Biochemist: The target is a CPCC family cysteine-rich protein from Ruminococcus: MVLFLKRKCPCCGCKTLNTENNSMYEICPVCFWEYDPIQNDNPNYSGGANSISLFDAIHNYQKYGAISKEYISFVRNPYKFEK

The starting antibody Fv, with heavy (HC) and light (LC) chains each numbered sequentially, is: VH: QVQLPESGPRLVKPSETLSLTCSVSGESVSSPFIFWTWIRQHPGKGLEWIGNIDHEEDTDYSPSLKTRLTISIDTSKNQFYLRLNSATAADTAVYYCARDAPAIIGGELVGLSIDVWGQGTTVTVSS VL: DIVMTQSPLSLPVTPGEPASISCRSSQSVQHNKDINDLDWYLQKPGQSPQLLIYLASNRFSGVPDRFSGSGSGTYFTLKISRVEAEDVGVYYCMQDYDTPSTFGQGTKVEIK

Here is the predicted structure of the unmutated complex.
């Protein structure tokens, strides 16, 4: 069994992102935010890996359970060990 | 294999603190993703979840017990603890410690299930 | 809190016959299409509980294949295809989806 340390998704706060694969390609399975260090460092920036800013994605997650309405069917509720 | 013996006083006086120890063998209490859990069973009744603690010392407590309850961990002794203040006769029960762990399905960690239980220790709260 | 309701609460059985126990949750315990955090435990007389079925339908190591679990969302079933004398005890369902984790009331299975 390979156990990876997990780090928090900046959008939903769930421990879903691999620390060893800290690339721009990793998508959080709970909210659908794609990690982007530029958007992480500049949370108002829209146009990185995600077409909306991190702040807008956080607001949408709280409202819809995903970064936007179109992704609601692609996400899942977090496991207890992710929270 | 993992074993979880409970220990502590069997008789507790009303208003005093109920204190129990779970001694973990076969696995470190610092294992990630594991929730070290306390569960009790009142005489002739069903199972009641009390609370848990993880390797980061984050705790979750049953709402009905939260104001009296502390769960803690000692990594050097490989133990975790239950402390229930202001005991009453209603706290008389068999107390279990338990390992609540995710499963591995398709190479992924998913869900949680209690896969190891202690043998249980009876605590009576009486004058 | 998610309330877990078992039926029946008492189940007298004849060895060799099938048995079925249901568990209903007041809210969904489903994480995704394949994962429901609903477990089944057996507490034999004088013993600690032991895991039988995890995540609705997966048999735990060492559990005989006469035990099977099914269901999703809010309704789940444990089936014993042919009850044996060693299967007596109290069966509990538990959700581990949300805090606090909660158990059903138990179903006492006994030989009649």

Structural biologist: All structures and binding effects here are computed predictions, not laboratory measurements.

Biochemist: Imagine a mutant differing from the start only by HC G111->T. How does its affinity compare?

Structural biologist: It is predicted to be lower. This CDR-H3 glycine just grazes target Y79 and F81, and with threonine the antibody cannot be placed reliably. A branched side chain may crowd those rings or strain the loop.

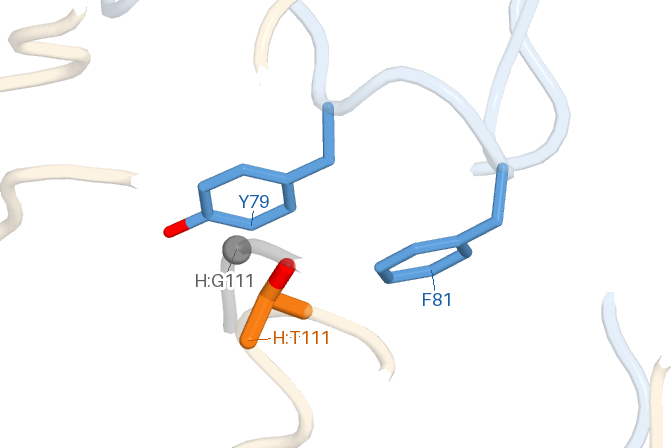
HC G111->T beside target Y79 and F81, with the old residue gray, the new one orange and the target's residues blue. Only one of the repeated predictions is pictured each time, with dashes for its possible hydrogen bonds; a bond that most other predictions lack is treated as absent in the text.

Biochemist: Would it bind better or worse after HC L109->W?

Structural biologist: Neither; predicted binding is similar, so leucine stays. In CDR-H3, leucine rests against target L3 and F81, and tryptophan against target F4 and F81, apparently an even trade of hydrophobic contacts.

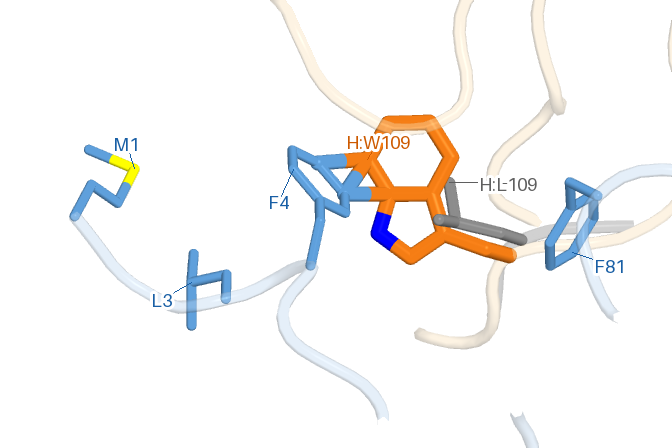
HC L109->W with target M1, L3, F4 and F81.

Biochemist: Which way does binding move with HC F33->N plus LC S101->Y?

Structural biologist: Sharply downward, in the prediction. HC F33 in CDR-H1 lies against target L3 and F81, while LC S101 in CDR-L3 hydrogen-bonds to target K80. The mutant has no dependable bound structure. Lost hydrophobic packing, crowding near the lysine, or both could be responsible.

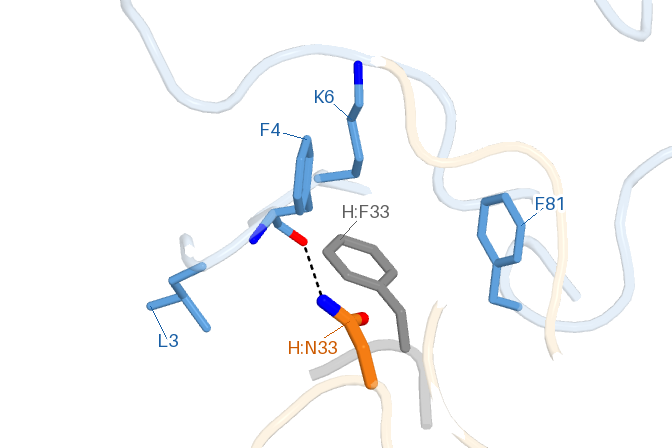
HC F33->N with target L3, F4, K6 and F81.

Biochemist: How would affinity compare with HC V110->M and HC G111->Y together?

Structural biologist: It is expected to be far lower. The valine normally sits against target Y79, and this mutant's placement is uncertain. Both replacements of HC G111 accompany losses, suggesting that glycine's size or flexibility matters, though the methionine may contribute.

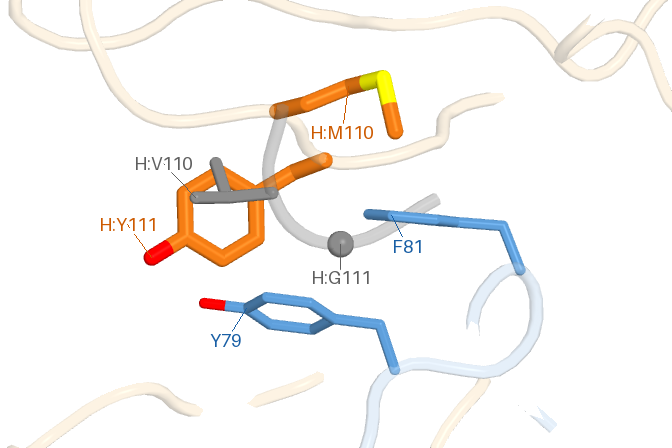
HC V110->M and HC G111->Y, overlaid on the earlier design's pose, with target Y79 and F81.

Biochemist: Better or worse after HC L112->Q?

Structural biologist: Better, by prediction, and this becomes the current lead. Both side chains reach from CDR-H3 to touch target K80. With glutamine, that lysine gains a hydrogen bond to HC N52 and a salt bridge to HC D100, while losing its bond to LC S101. A polar neighbor may suit its charged tip better.

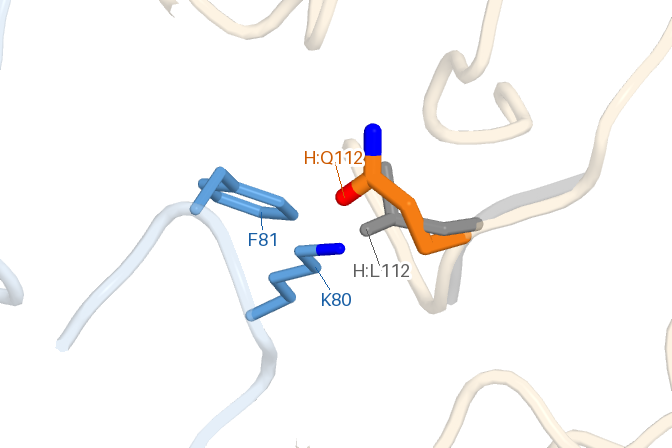
HC L112->Q with target K80 and F81.

Biochemist: Where does binding go with HC F35->W?

Structural biologist: Nowhere much in the model, so phenylalanine stays. From CDR-H1 it contacts target K80 and F81. Tryptophan still touches the lysine and hydrogen-bonds to its backbone, but gives up target F81. Elsewhere, packing on target F4 and K6 appears and the HC N52 bond disappears. The gains and losses seem to cancel.

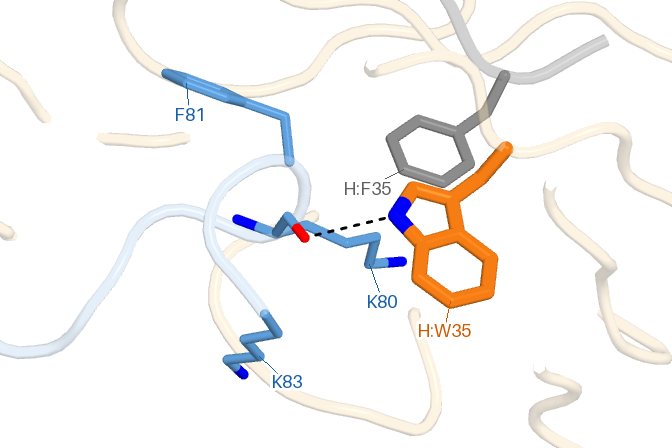
HC F35->W with target K80, F81 and K83.

Biochemist: Picture the current lead with HC F35->T and HC P102->R. How does its affinity compare?

Structural biologist: Predicted affinity is much lower. HC F35 and the CDR-H3 proline both press against target F81, and without them the model finds no convincing arrangement. A small polar residue and a long charged one probably make poor surroundings for that ring, but their effects cannot be separated.

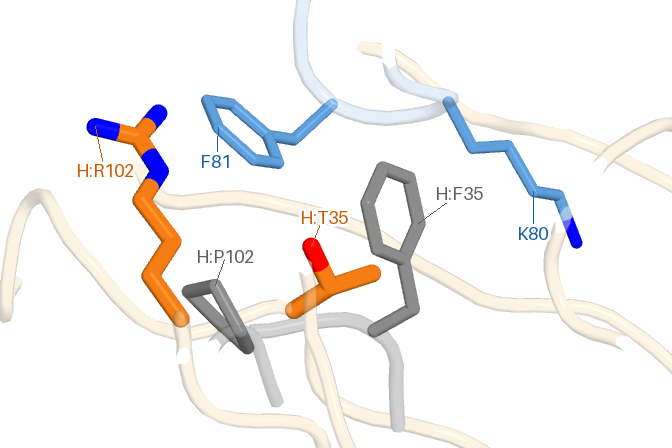
HC F35->T and HC P102->R with target K80 and F81.

Biochemist: Would the antibody bind better or worse after LC H31->Y?

Structural biologist: Better, as modelled, so this mutation joins HC Q112 in the current lead. The CDR-L1 histidine hydrogen-bonds to the backbone of target N77 and P78 and touches target Y79. Tyrosine trades those bonds for packing along that whole stretch, which its larger ring may cover better.

Meanwhile, target K80 loses its contacts with HC N52, HC D100 and HC Q112, and gains hydrogen bonds to LC S101 and the LC D98 backbone. HC F33 also picks up target K6, so the benefit need not be purely local.

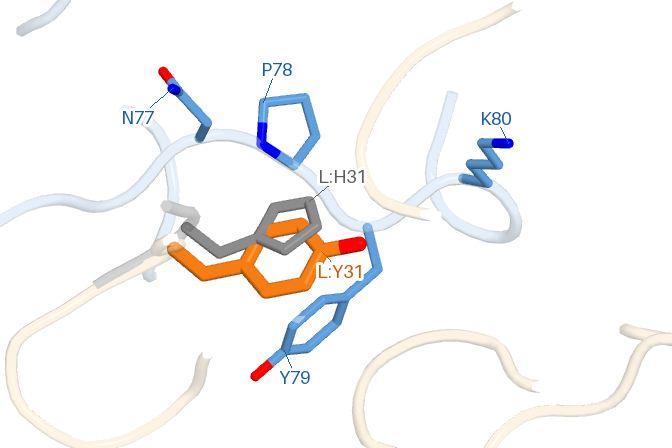
LC H31->Y with target N77, P78, Y79 and K80.

Biochemist: Which direction with HC F33->V and LC N36->S?

Structural biologist: Predicted binding moves upward, and both enter the current lead. Valine keeps phenylalanine's contact with target F81 but drops target F4 and K6. LC position 36, in CDR-L1, has no persistent contact before or after. Target N77, however, gains hydrogen bonds from the backbones of LC Q30 and LC Y31, plus packing from LC Y97. The light chain may sit more snugly, though neither mutation can be credited alone.

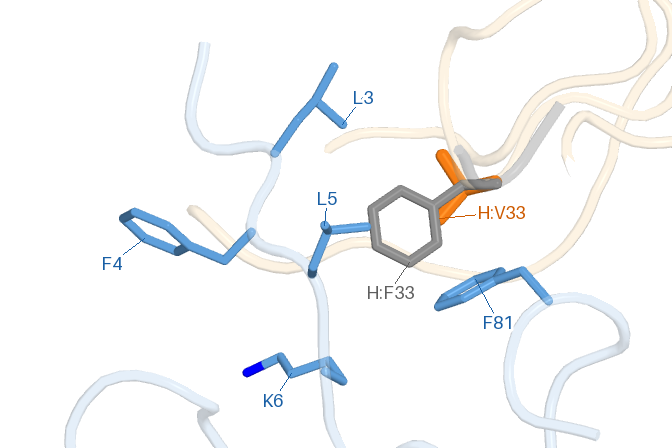
HC F33->V with target L3, F4, L5, K6 and F81.

Biochemist: Suppose the only difference is HC A103->P. What happens to affinity?

Structural biologist: Computed affinity is comparable, so alanine stays. Neither residue steadily engages the target, and CDR-H3 seems to tolerate the stiffer backbone.

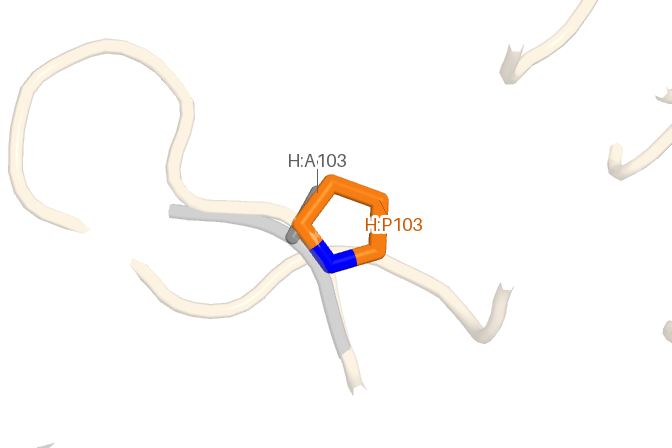
HC A103->P, with no target residue near enough to draw.

Biochemist: Better or worse with HC G107->T and LC D96->W?

Structural biologist: Far worse, the model predicts, with no trustworthy placement. The CDR-H3 glycine only brushes target V2, whereas LC D96 in CDR-L3 holds target K80 through a salt bridge and a backbone hydrogen bond. Swapping that negative charge for a bulky ring is a plausible cause, though threonine could also distort CDR-H3.

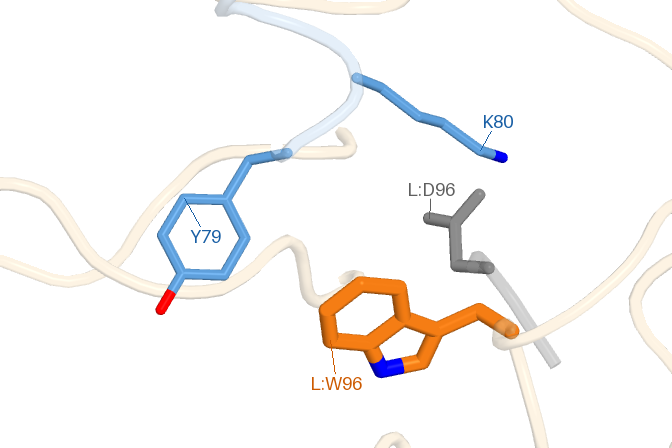
LC D96->W with target Y79 and K80.

Biochemist: Does binding move with HC S31->T?

Structural biologist: It stays about flat in the prediction, and serine remains. This CDR-H1 position makes no lasting target contact either way, so the extra methyl presumably has little to act on.

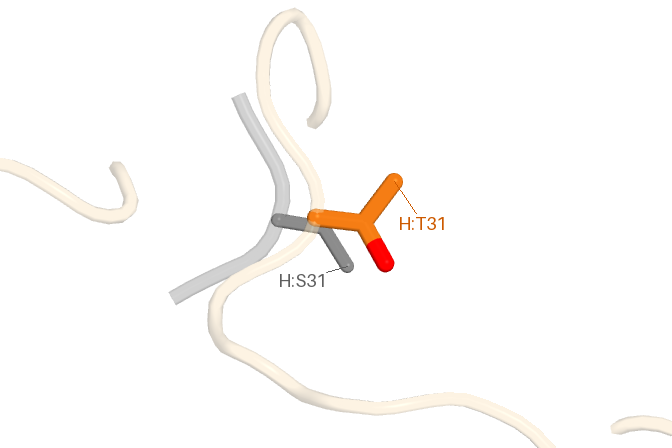
HC S31->T, with no target residue within drawing range.

Biochemist: How would a mutant with HC F35->G and LC I35->L compare?

Structural biologist: Its expected affinity is lower. Glycine removes the ring's packing against target K80 and F81, and the LC D96 backbone bond goes too. In CDR-L1, leucine settles against target Y79, which isoleucine only skims, and HC Q112 regains target K80. Those additions apparently cannot replace the missing ring.

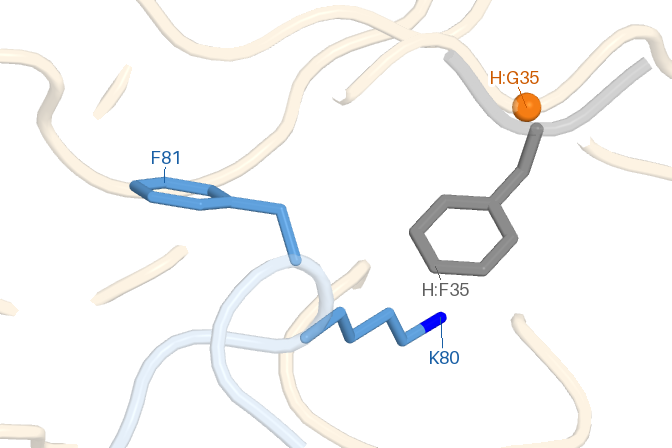
HC F35->G with target K80 and F81.

Biochemist: Would it bind better or worse after LC S101->K?

Structural biologist: Much worse, by prediction. Target K80 loses its hydrogen bond to the serine, along with its salt bridge and backbone bond to LC D96. The LC Q30 bond to target N77 also goes. A long, positive side chain probably crowds and repels the target's lysine.

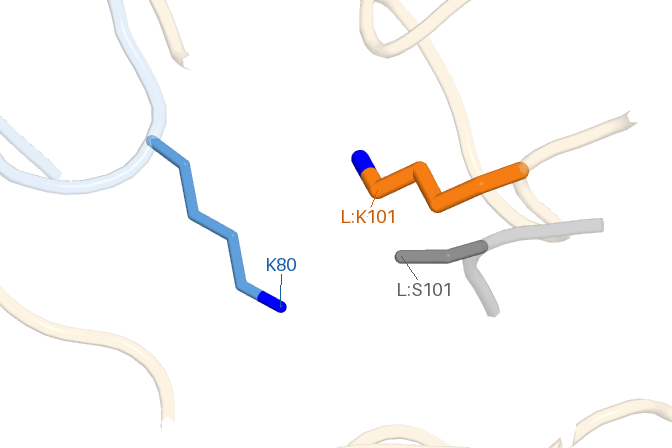
LC S101->K with target K80.

Biochemist: Which way does LC I35->T take binding?

Structural biologist: Neither way appreciably, as computed, so isoleucine stays. Its glancing contact with target Y79 vanishes, as does the LC D96 backbone bond, but the salt bridge survives. Those lost contacts appear dispensable.

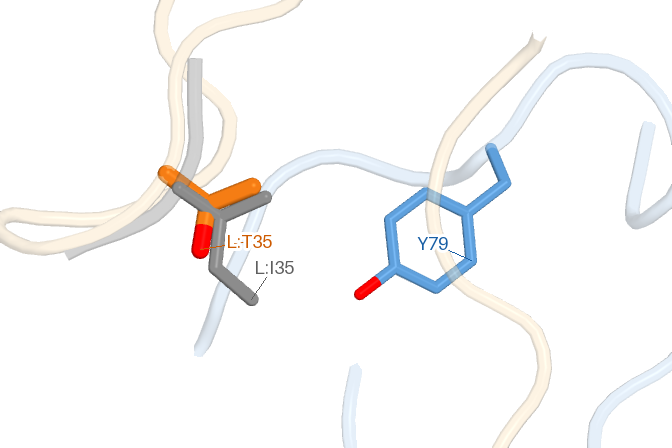
LC I35->T with target Y79.

Biochemist: Which design comes out best overall?

Structural biologist: The one carrying HC F33->V, HC L112->Q, LC H31->Y and LC N36->S. It is predicted to bind far better than the start, with moderate confidence in the modelled interface. Its sequence is: VH: QVQLPESGPRLVKPSETLSLTCSVSGESVSSPVIFWTWIRQHPGKGLEWIGNIDHEEDTDYSPSLKTRLTISIDTSKNQFYLRLNSATAADTAVYYCARDAPAIIGGELVGQSIDVWGQGTTVTVSS VL: DIVMTQSPLSLPVTPGEPASISCRSSQSVQYNKDISDLDWYLQKPGQSPQLLIYLASNRFSGVPDRFSGSGSGTYFTLKISRVEAEDVGVYYCMQDYDTPSTFGQGTKVEIK

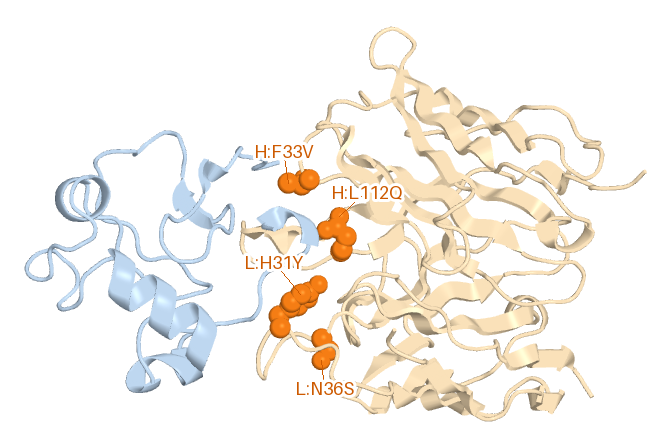
The final complex, with the target pale blue, the binder pale orange and side chains that differ from the start as orange spheres.

Biochemist: So what does this target want from a binder?

Structural biologist: The predictions favor a grip on the target's stretch from N77 to F81. For target K80, that means a negative charge at LC D96, a small hydrogen-bonding side chain at LC S101, and the LC D98 backbone. Glutamine is favored over leucine at HC 112, although its direct contact does not persist.

Along target N77, P78 and Y79, the model prefers the broad ring of LC Y31, supported by LC Q30 and LC Y97 at the asparagine and HC V110 at the tyrosine. Target F81 sits among hydrophobic partners: HC V33, an aromatic at HC 35, HC P102 and HC L109. Farther off, HC E56 forms a salt bridge with target K15, whose importance is untested.

The predictions argue for keeping HC G111 and avoiding lysine at LC 101. Less certainly, because those mutations come in pairs, they discourage removing the LC D96 charge, putting a large ring at LC 101, or stripping the hydrophobic surface around target F81.